The binder covered a mostly helical surface of the flagellar FliJ protein from Tissierellia, where two stretches far apart in sequence formed a hydrophobic patch bordered by charged side chains.

Target sequence: MDKFNFKLEKVLDYKKIIETDKKGEYGKAKQKLIKEENVLEDYNRYKDNIKNERNLSIYKTNIANLKLYNDHLLDIDRHILEQERVVDKTKEKLEIAKDELLEATKEKKTFEKLKENRYEEYLYSIKKEEEKIIDTIVTFKGSAQQ

Starting minibinder, 72 residues: MKKKAKRLPRRAFSLLIQLDESDDDNDDAIDALFSPMVAVDKAMKNDDDDDDDVIEKINEFEEVIEEIAPKI

All structures and outcomes described here were predicted computationally, and none was tested by experiment.

On the binder's first helix, Phe13 lay against target Glu107, Thr110 and Phe111, Leu16 met target Leu8 and Val11, and Asp20 paired with target Arg118. Binder Leu19 and the following loop hydrogen-bonded to target Lys7, while the second helix ran past target Lys10, Val11 and Tyr14. Each candidate was made from the current lead, initially the starting design, and compared with it.

## Candidate 1: Ile17 to Asn

Introduced into the starting binder, Ile17 to Asn severely impaired predicted binding. The isoleucine, on the first helix, had only grazed target Thr110, yet the mutant could not be placed reliably on the target. So marginal a contact did not explain the loss, although asparagine may have disturbed the binder's own helix or packing. Ile17 was kept.

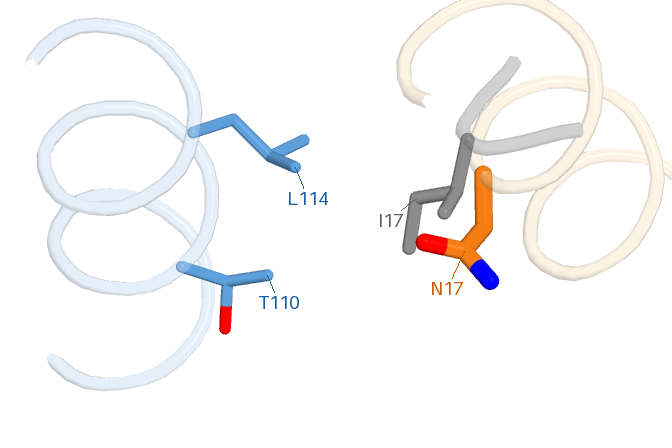
Ile17 to Asn, overlaid on the earlier pose, with the old side chain in gray, the new one in orange and target Thr110 and Leu114 in blue. Only one of the repeated predictions is pictured each time, with dashes for its possible hydrogen bonds; the text counts only contacts that most of the models share.

## Candidate 2: Pro9 to Gly

For binder Pro9 to Gly, the computed effect on binding was positive. Neither residue held a steady contact with the target, so the benefit was probably indirect. Proline lacks the amide hydrogen used in helical hydrogen bonding, and its removal may have relaxed the first helix. This candidate became the current lead.

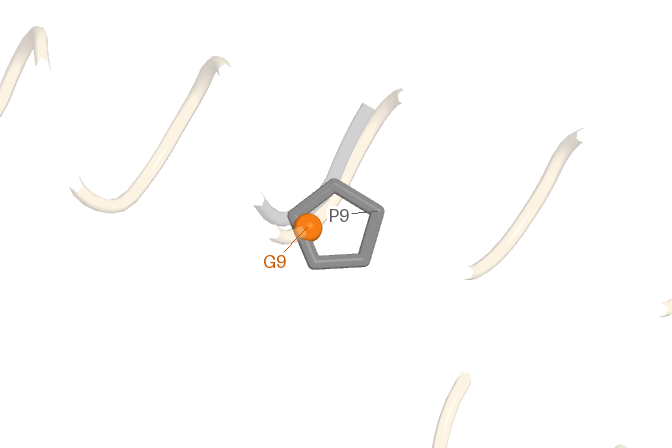
Pro9 to Gly, with no target residue close enough to be drawn.

## Candidate 3: Leu16 to Val

Binder Leu16 to Val weakened predicted affinity. Leucine had rested against target Leu8 and Val11, whereas the shorter valine met Leu8 and Phe111. Binder Ser22 and Asp24 also lost their backbone hydrogen bonds to target Lys7, and binder Met37 left target Tyr14, suggesting a shift across the interface. The mutation was discarded.

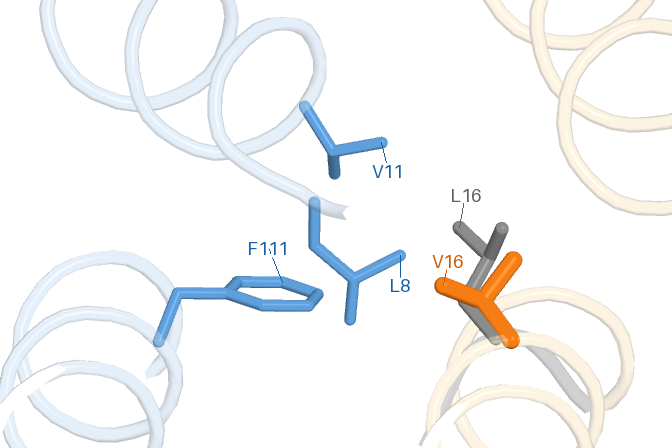
Leu16 to Val beside target Leu8, Val11 and Phe111.

## Candidate 4: Phe34 to Leu

With Phe34 to Leu, the binder was expected to bind about as strongly as the current lead. From the second helix, both side chains lay against target Lys10, Val11 and Tyr14, implying that an aliphatic group could stand in for the ring. The lead retained phenylalanine.

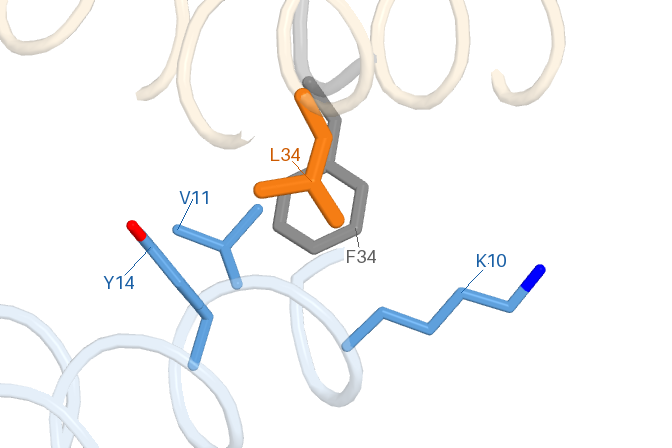
Phe34 to Leu beside target Lys10, Val11 and Tyr14.

## Candidate 5: Asp24 to Asn

The binder carrying Asp24 to Asn was predicted to associate about as readily as the current lead. This loop position kept its backbone hydrogen bond to target Lys7, an interaction that apparently did not need the negative charge. The mutation was not carried forward.

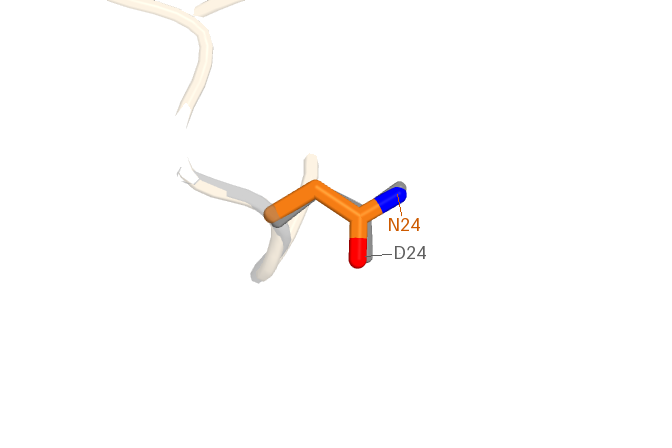
Asp24 to Asn, with no target residue near enough to appear.

## Candidate 6: Phe34 to Gln

Phe34 to Gln, placed in the current lead, shifted modelled binding sharply for the worse. Where phenylalanine had covered target Lys10, Val11 and Tyr14, glutamine gave no dependable bound arrangement and was rejected. Since leucine had been tolerated, the likely cause was a polar amide facing a nonpolar surface.

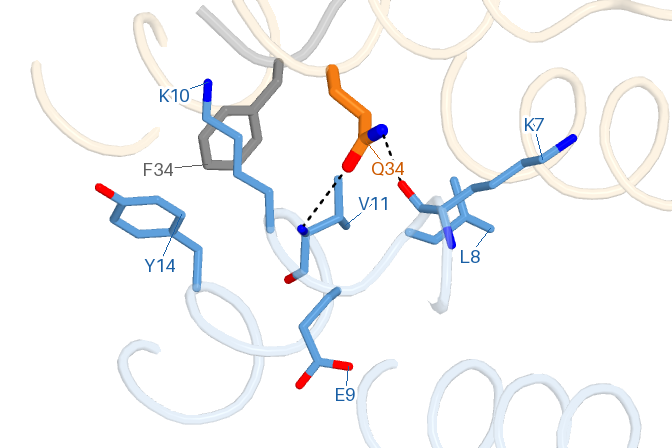
Phe34 to Gln among target residues including Lys10, Val11 and Tyr14.

## Candidate 7: Ser22 to Thr

Swapped into the current lead, Ser22 to Thr did not appreciably alter predicted binding. Both residues made a backbone hydrogen bond to target Lys7, so the loop seemed to accommodate the extra methyl group without profiting from it. Serine stayed.

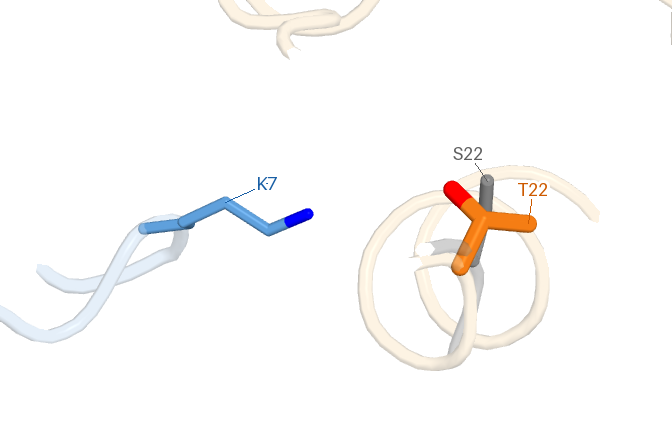
Ser22 to Thr beside target Lys7.

## Candidate 8: Leu16 to Ile

The computed outcome of binder Leu16 to Ile was negative for binding. Like valine, isoleucine kept target Leu8 but exchanged Val11 for Phe111. Binder Ile17 gained contact with target Phe111, while binder Leu19, Ser22 and Asp24 lost their backbone hydrogen bonds to target Lys7. Because isoleucine matches leucine in size, the branching near the backbone that it shares with valine was the likelier fault. Leu16 remained.

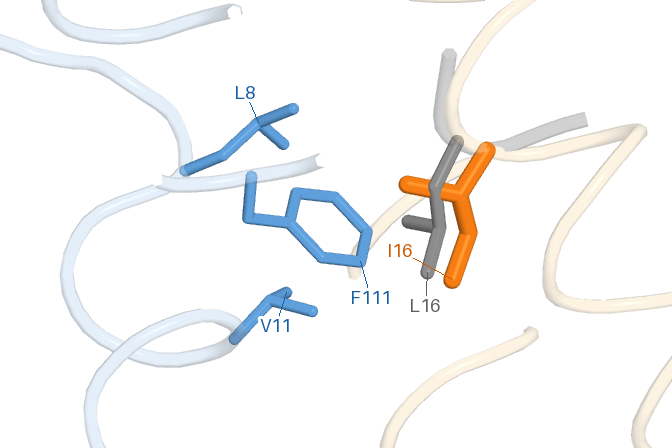
Leu16 to Ile with target Leu8, Val11 and Phe111.

## Candidate 9: Ile30 to Met

Binder Ile30 to Met lowered modelled affinity and was set aside. Methionine preserved the packing of this second-helix position against target Lys7 and Leu8, but the backbone hydrogen bonds linking binder Leu19, Ser22 and Asp24 to that lysine disappeared. The longer side chain may have displaced the lysine relative to the loop.

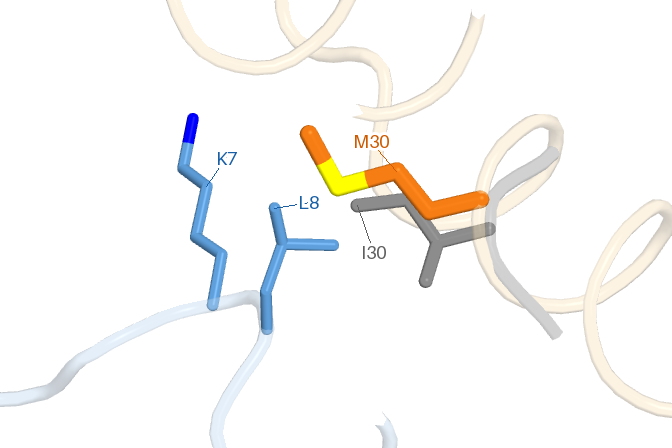
Ile30 to Met beside target Lys7 and Leu8.

## Candidate 10: Phe34 to Val

Given Phe34 to Val, the binder was expected to bind less strongly. Phenylalanine had spanned target Lys10, Val11 and Tyr14, but valine merely brushed Val11. Hydrophobic character alone therefore seemed insufficient without the reach of leucine or phenylalanine. The lead was unchanged.

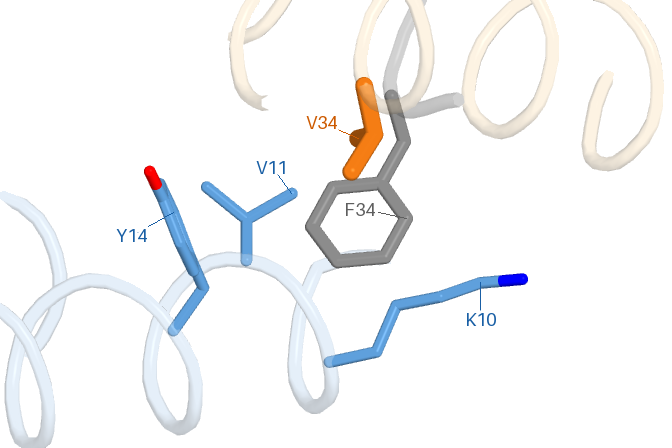
Phe34 to Val with target Lys10, Val11 and Tyr14.

## Candidate 11: Leu19 to Lys

The Leu19 to Lys binder was predicted to associate far less readily than the current lead. Leucine's contact had been a backbone hydrogen bond to target Lys7, and the mutant yielded no trustworthy complex. That contact offered little explanation, but lysine may have disrupted packing within the binder or repelled the target's lysine. Leucine was retained.

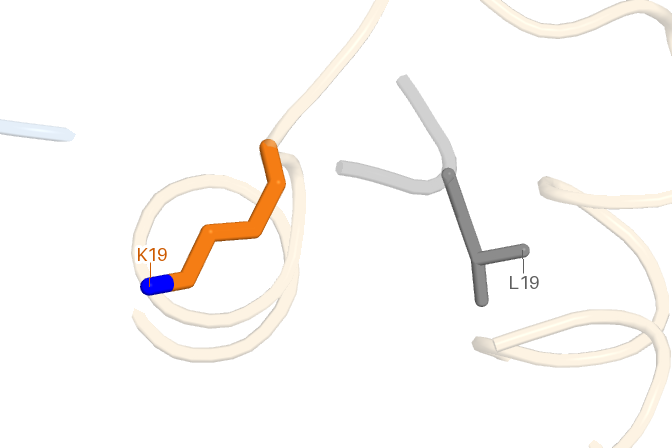
Leu19 to Lys, overlaid on the earlier pose, with no target residue close enough to be drawn.

## Candidate 12: Asp20 to Tyr

Asp20 to Tyr, placed in the current lead, left predicted binding roughly where it was. Tyrosine kept the contacts with target Leu8 and Leu114 and added Phe6, but gave up the salt bridge to Arg118. Binder Leu16 also lost target Leu8, and binder Leu19 and Ser22 lost their backbone hydrogen bonds to target Lys7. The new aromatic packing plausibly offset these losses. The mutation was not adopted.

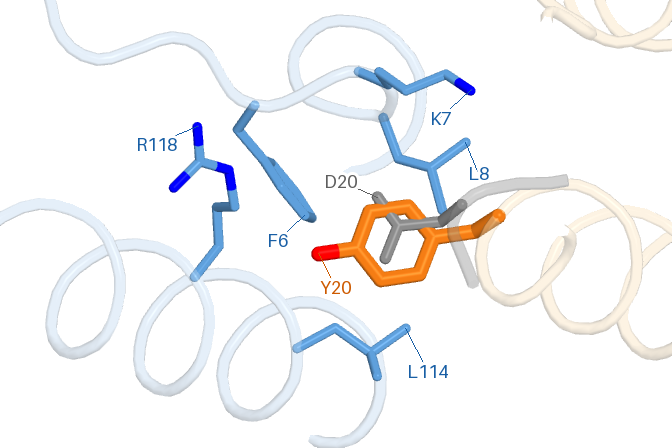
Asp20 to Tyr among target Phe6, Lys7, Leu8, Leu114 and Arg118.

## Candidate 13: Glu21 to Asp

Introduced into the binder's first helix, Glu21 to Asp made little difference to modelled binding. Glutamate had scarcely reached target Arg118, whereas aspartate formed a salt bridge with it. Exposed ion pairs often repay little more than the cost of shedding water, which may have applied here. Glutamate stayed.

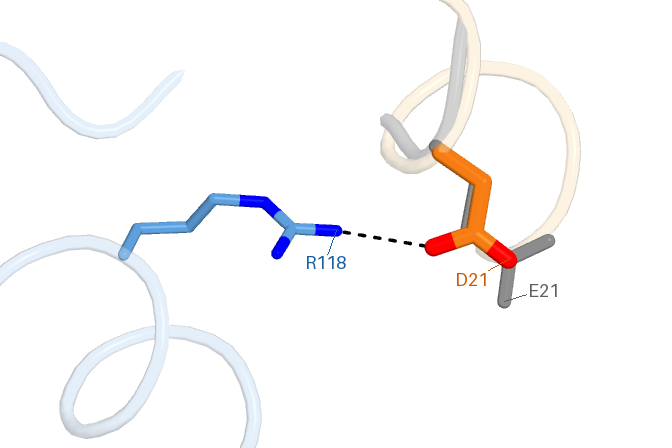
Binder Glu21 to Asp beside target Arg118.

## Candidate 14: Asp41 to Leu

For binder Asp41 to Leu, the computed effect on binding was strongly negative. Aspartate, on the second helix, had both touched target Tyr14 and hydrogen-bonded to it. Leucine kept only the packing, and binder Met37 lost contact with the same tyrosine. The result suggested that the tyrosine hydroxyl needed a polar partner, and Asp41 was kept.

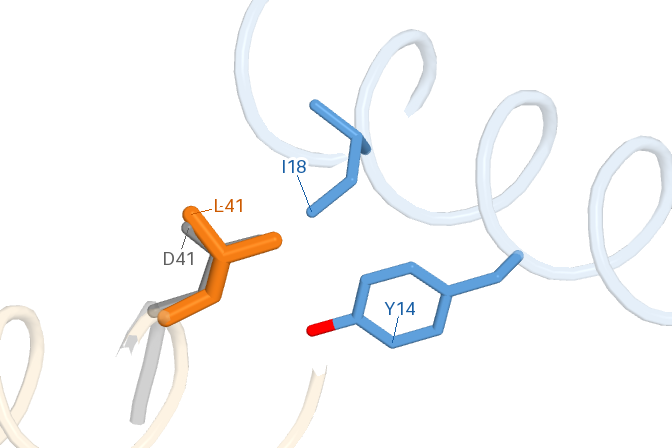
Asp41 to Leu beside target Tyr14 and Ile18.

## Candidate 15: Phe13 to Asn

Binder Phe13 to Asn improved predicted affinity. The ring had lain against target Glu107, Thr110 and Phe111, whereas asparagine hydrogen-bonded to Lys15 and Glu107 while still touching Phe111. Binder Ile17 gained contact with target Phe111, and binder Met37 left target Tyr14. A small amide, able to donate and accept hydrogen bonds, probably suited this charged border better than a ring. The candidate, which also carried Gly9, became the current lead.

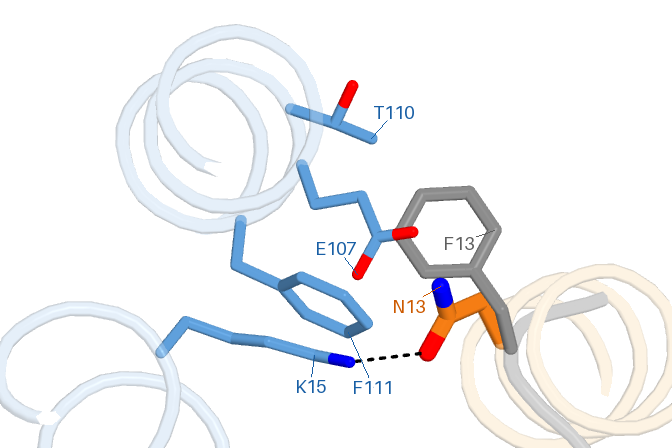
Phe13 to Asn among target Lys15, Glu107, Thr110 and Phe111.

## Candidate 16: Phe34 to Leu

With Phe34 to Leu made in the new lead, the binder was again expected to bind about as strongly. Leucine preserved the contacts with target Lys10, Val11 and Tyr14, and binder Met37 returned to that tyrosine without evident benefit. The ring still appeared replaceable, but the mutation was not taken up.

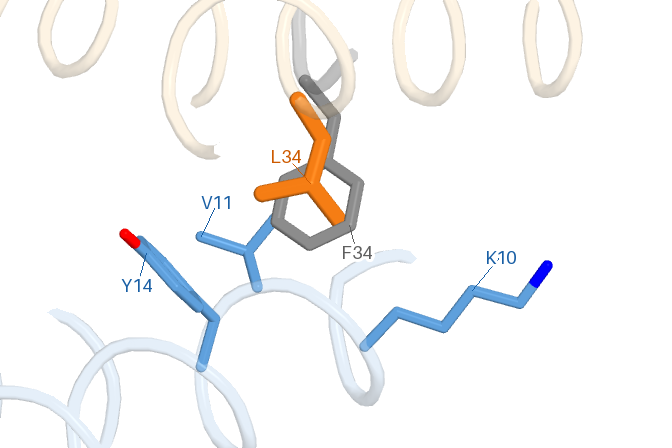
Phe34 to Leu with target Lys10, Val11 and Tyr14.

## Candidate 17: Met44 to Leu

The Met44 to Leu binder was predicted to associate about as readily as the current lead. Neither residue at this second-helix position engaged the target consistently, which presumably made the exchange of hydrophobic side chains harmless. Methionine remained.

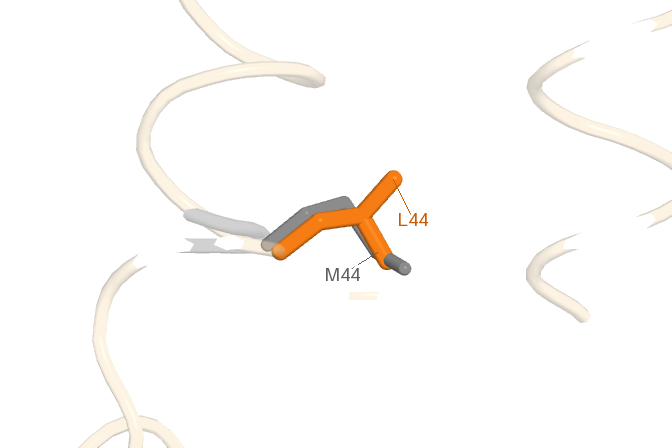
Met44 to Leu, with no target residue near enough to appear.

## The final design and the target's preferences

The best design overall was candidate 15, which combined Pro9 to Gly with Phe13 to Asn. It was predicted to bind far better than the starting design, and its interface was modelled with confidence.

Final sequence: MKKKAKRLGRRANSLLIQLDESDDDNDDAIDALFSPMVAVDKAMKNDDDDDDDVIEKINEFEEVIEEIAPKI

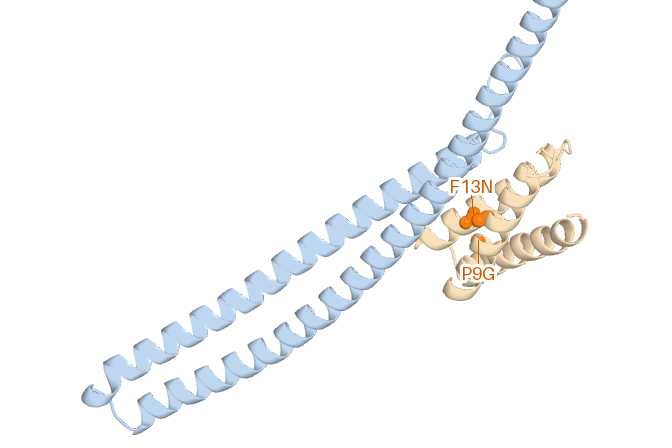
The final complex, with the target in pale blue, the binder in pale orange and the mutations Pro9 to Gly and Phe13 to Asn as orange spheres.

The predictions favored a closely fitted hydrophobic centre, with binder Leu16 on target Leu8 and Val11, binder Ile30 on target Lys7 and Leu8, and phenylalanine or leucine at binder position 34 on target Lys10, Val11 and Tyr14. Around it they favored hydrogen-bonding side chains, namely binder Asn13 for target Lys15 and Glu107, and binder Asp41 for target Tyr14. The loop holding target Lys7 accepted conservative mutations. Binder Arg10, Asp20, Asp31 and Lys45 formed salt bridges with target Glu103, Arg118, Lys10 and Asp21, respectively, although only Asp20 was varied, and tyrosine served about as well there.

Within the binder, the predictions argued against valine or isoleucine at position 16, methionine at 30, a short or polar side chain at 34, and leucine at 41. They also preferred glycine to proline at 9, isoleucine to asparagine at 17 and leucine to lysine at 19, so a side chain with little direct contact could not be assumed free to change.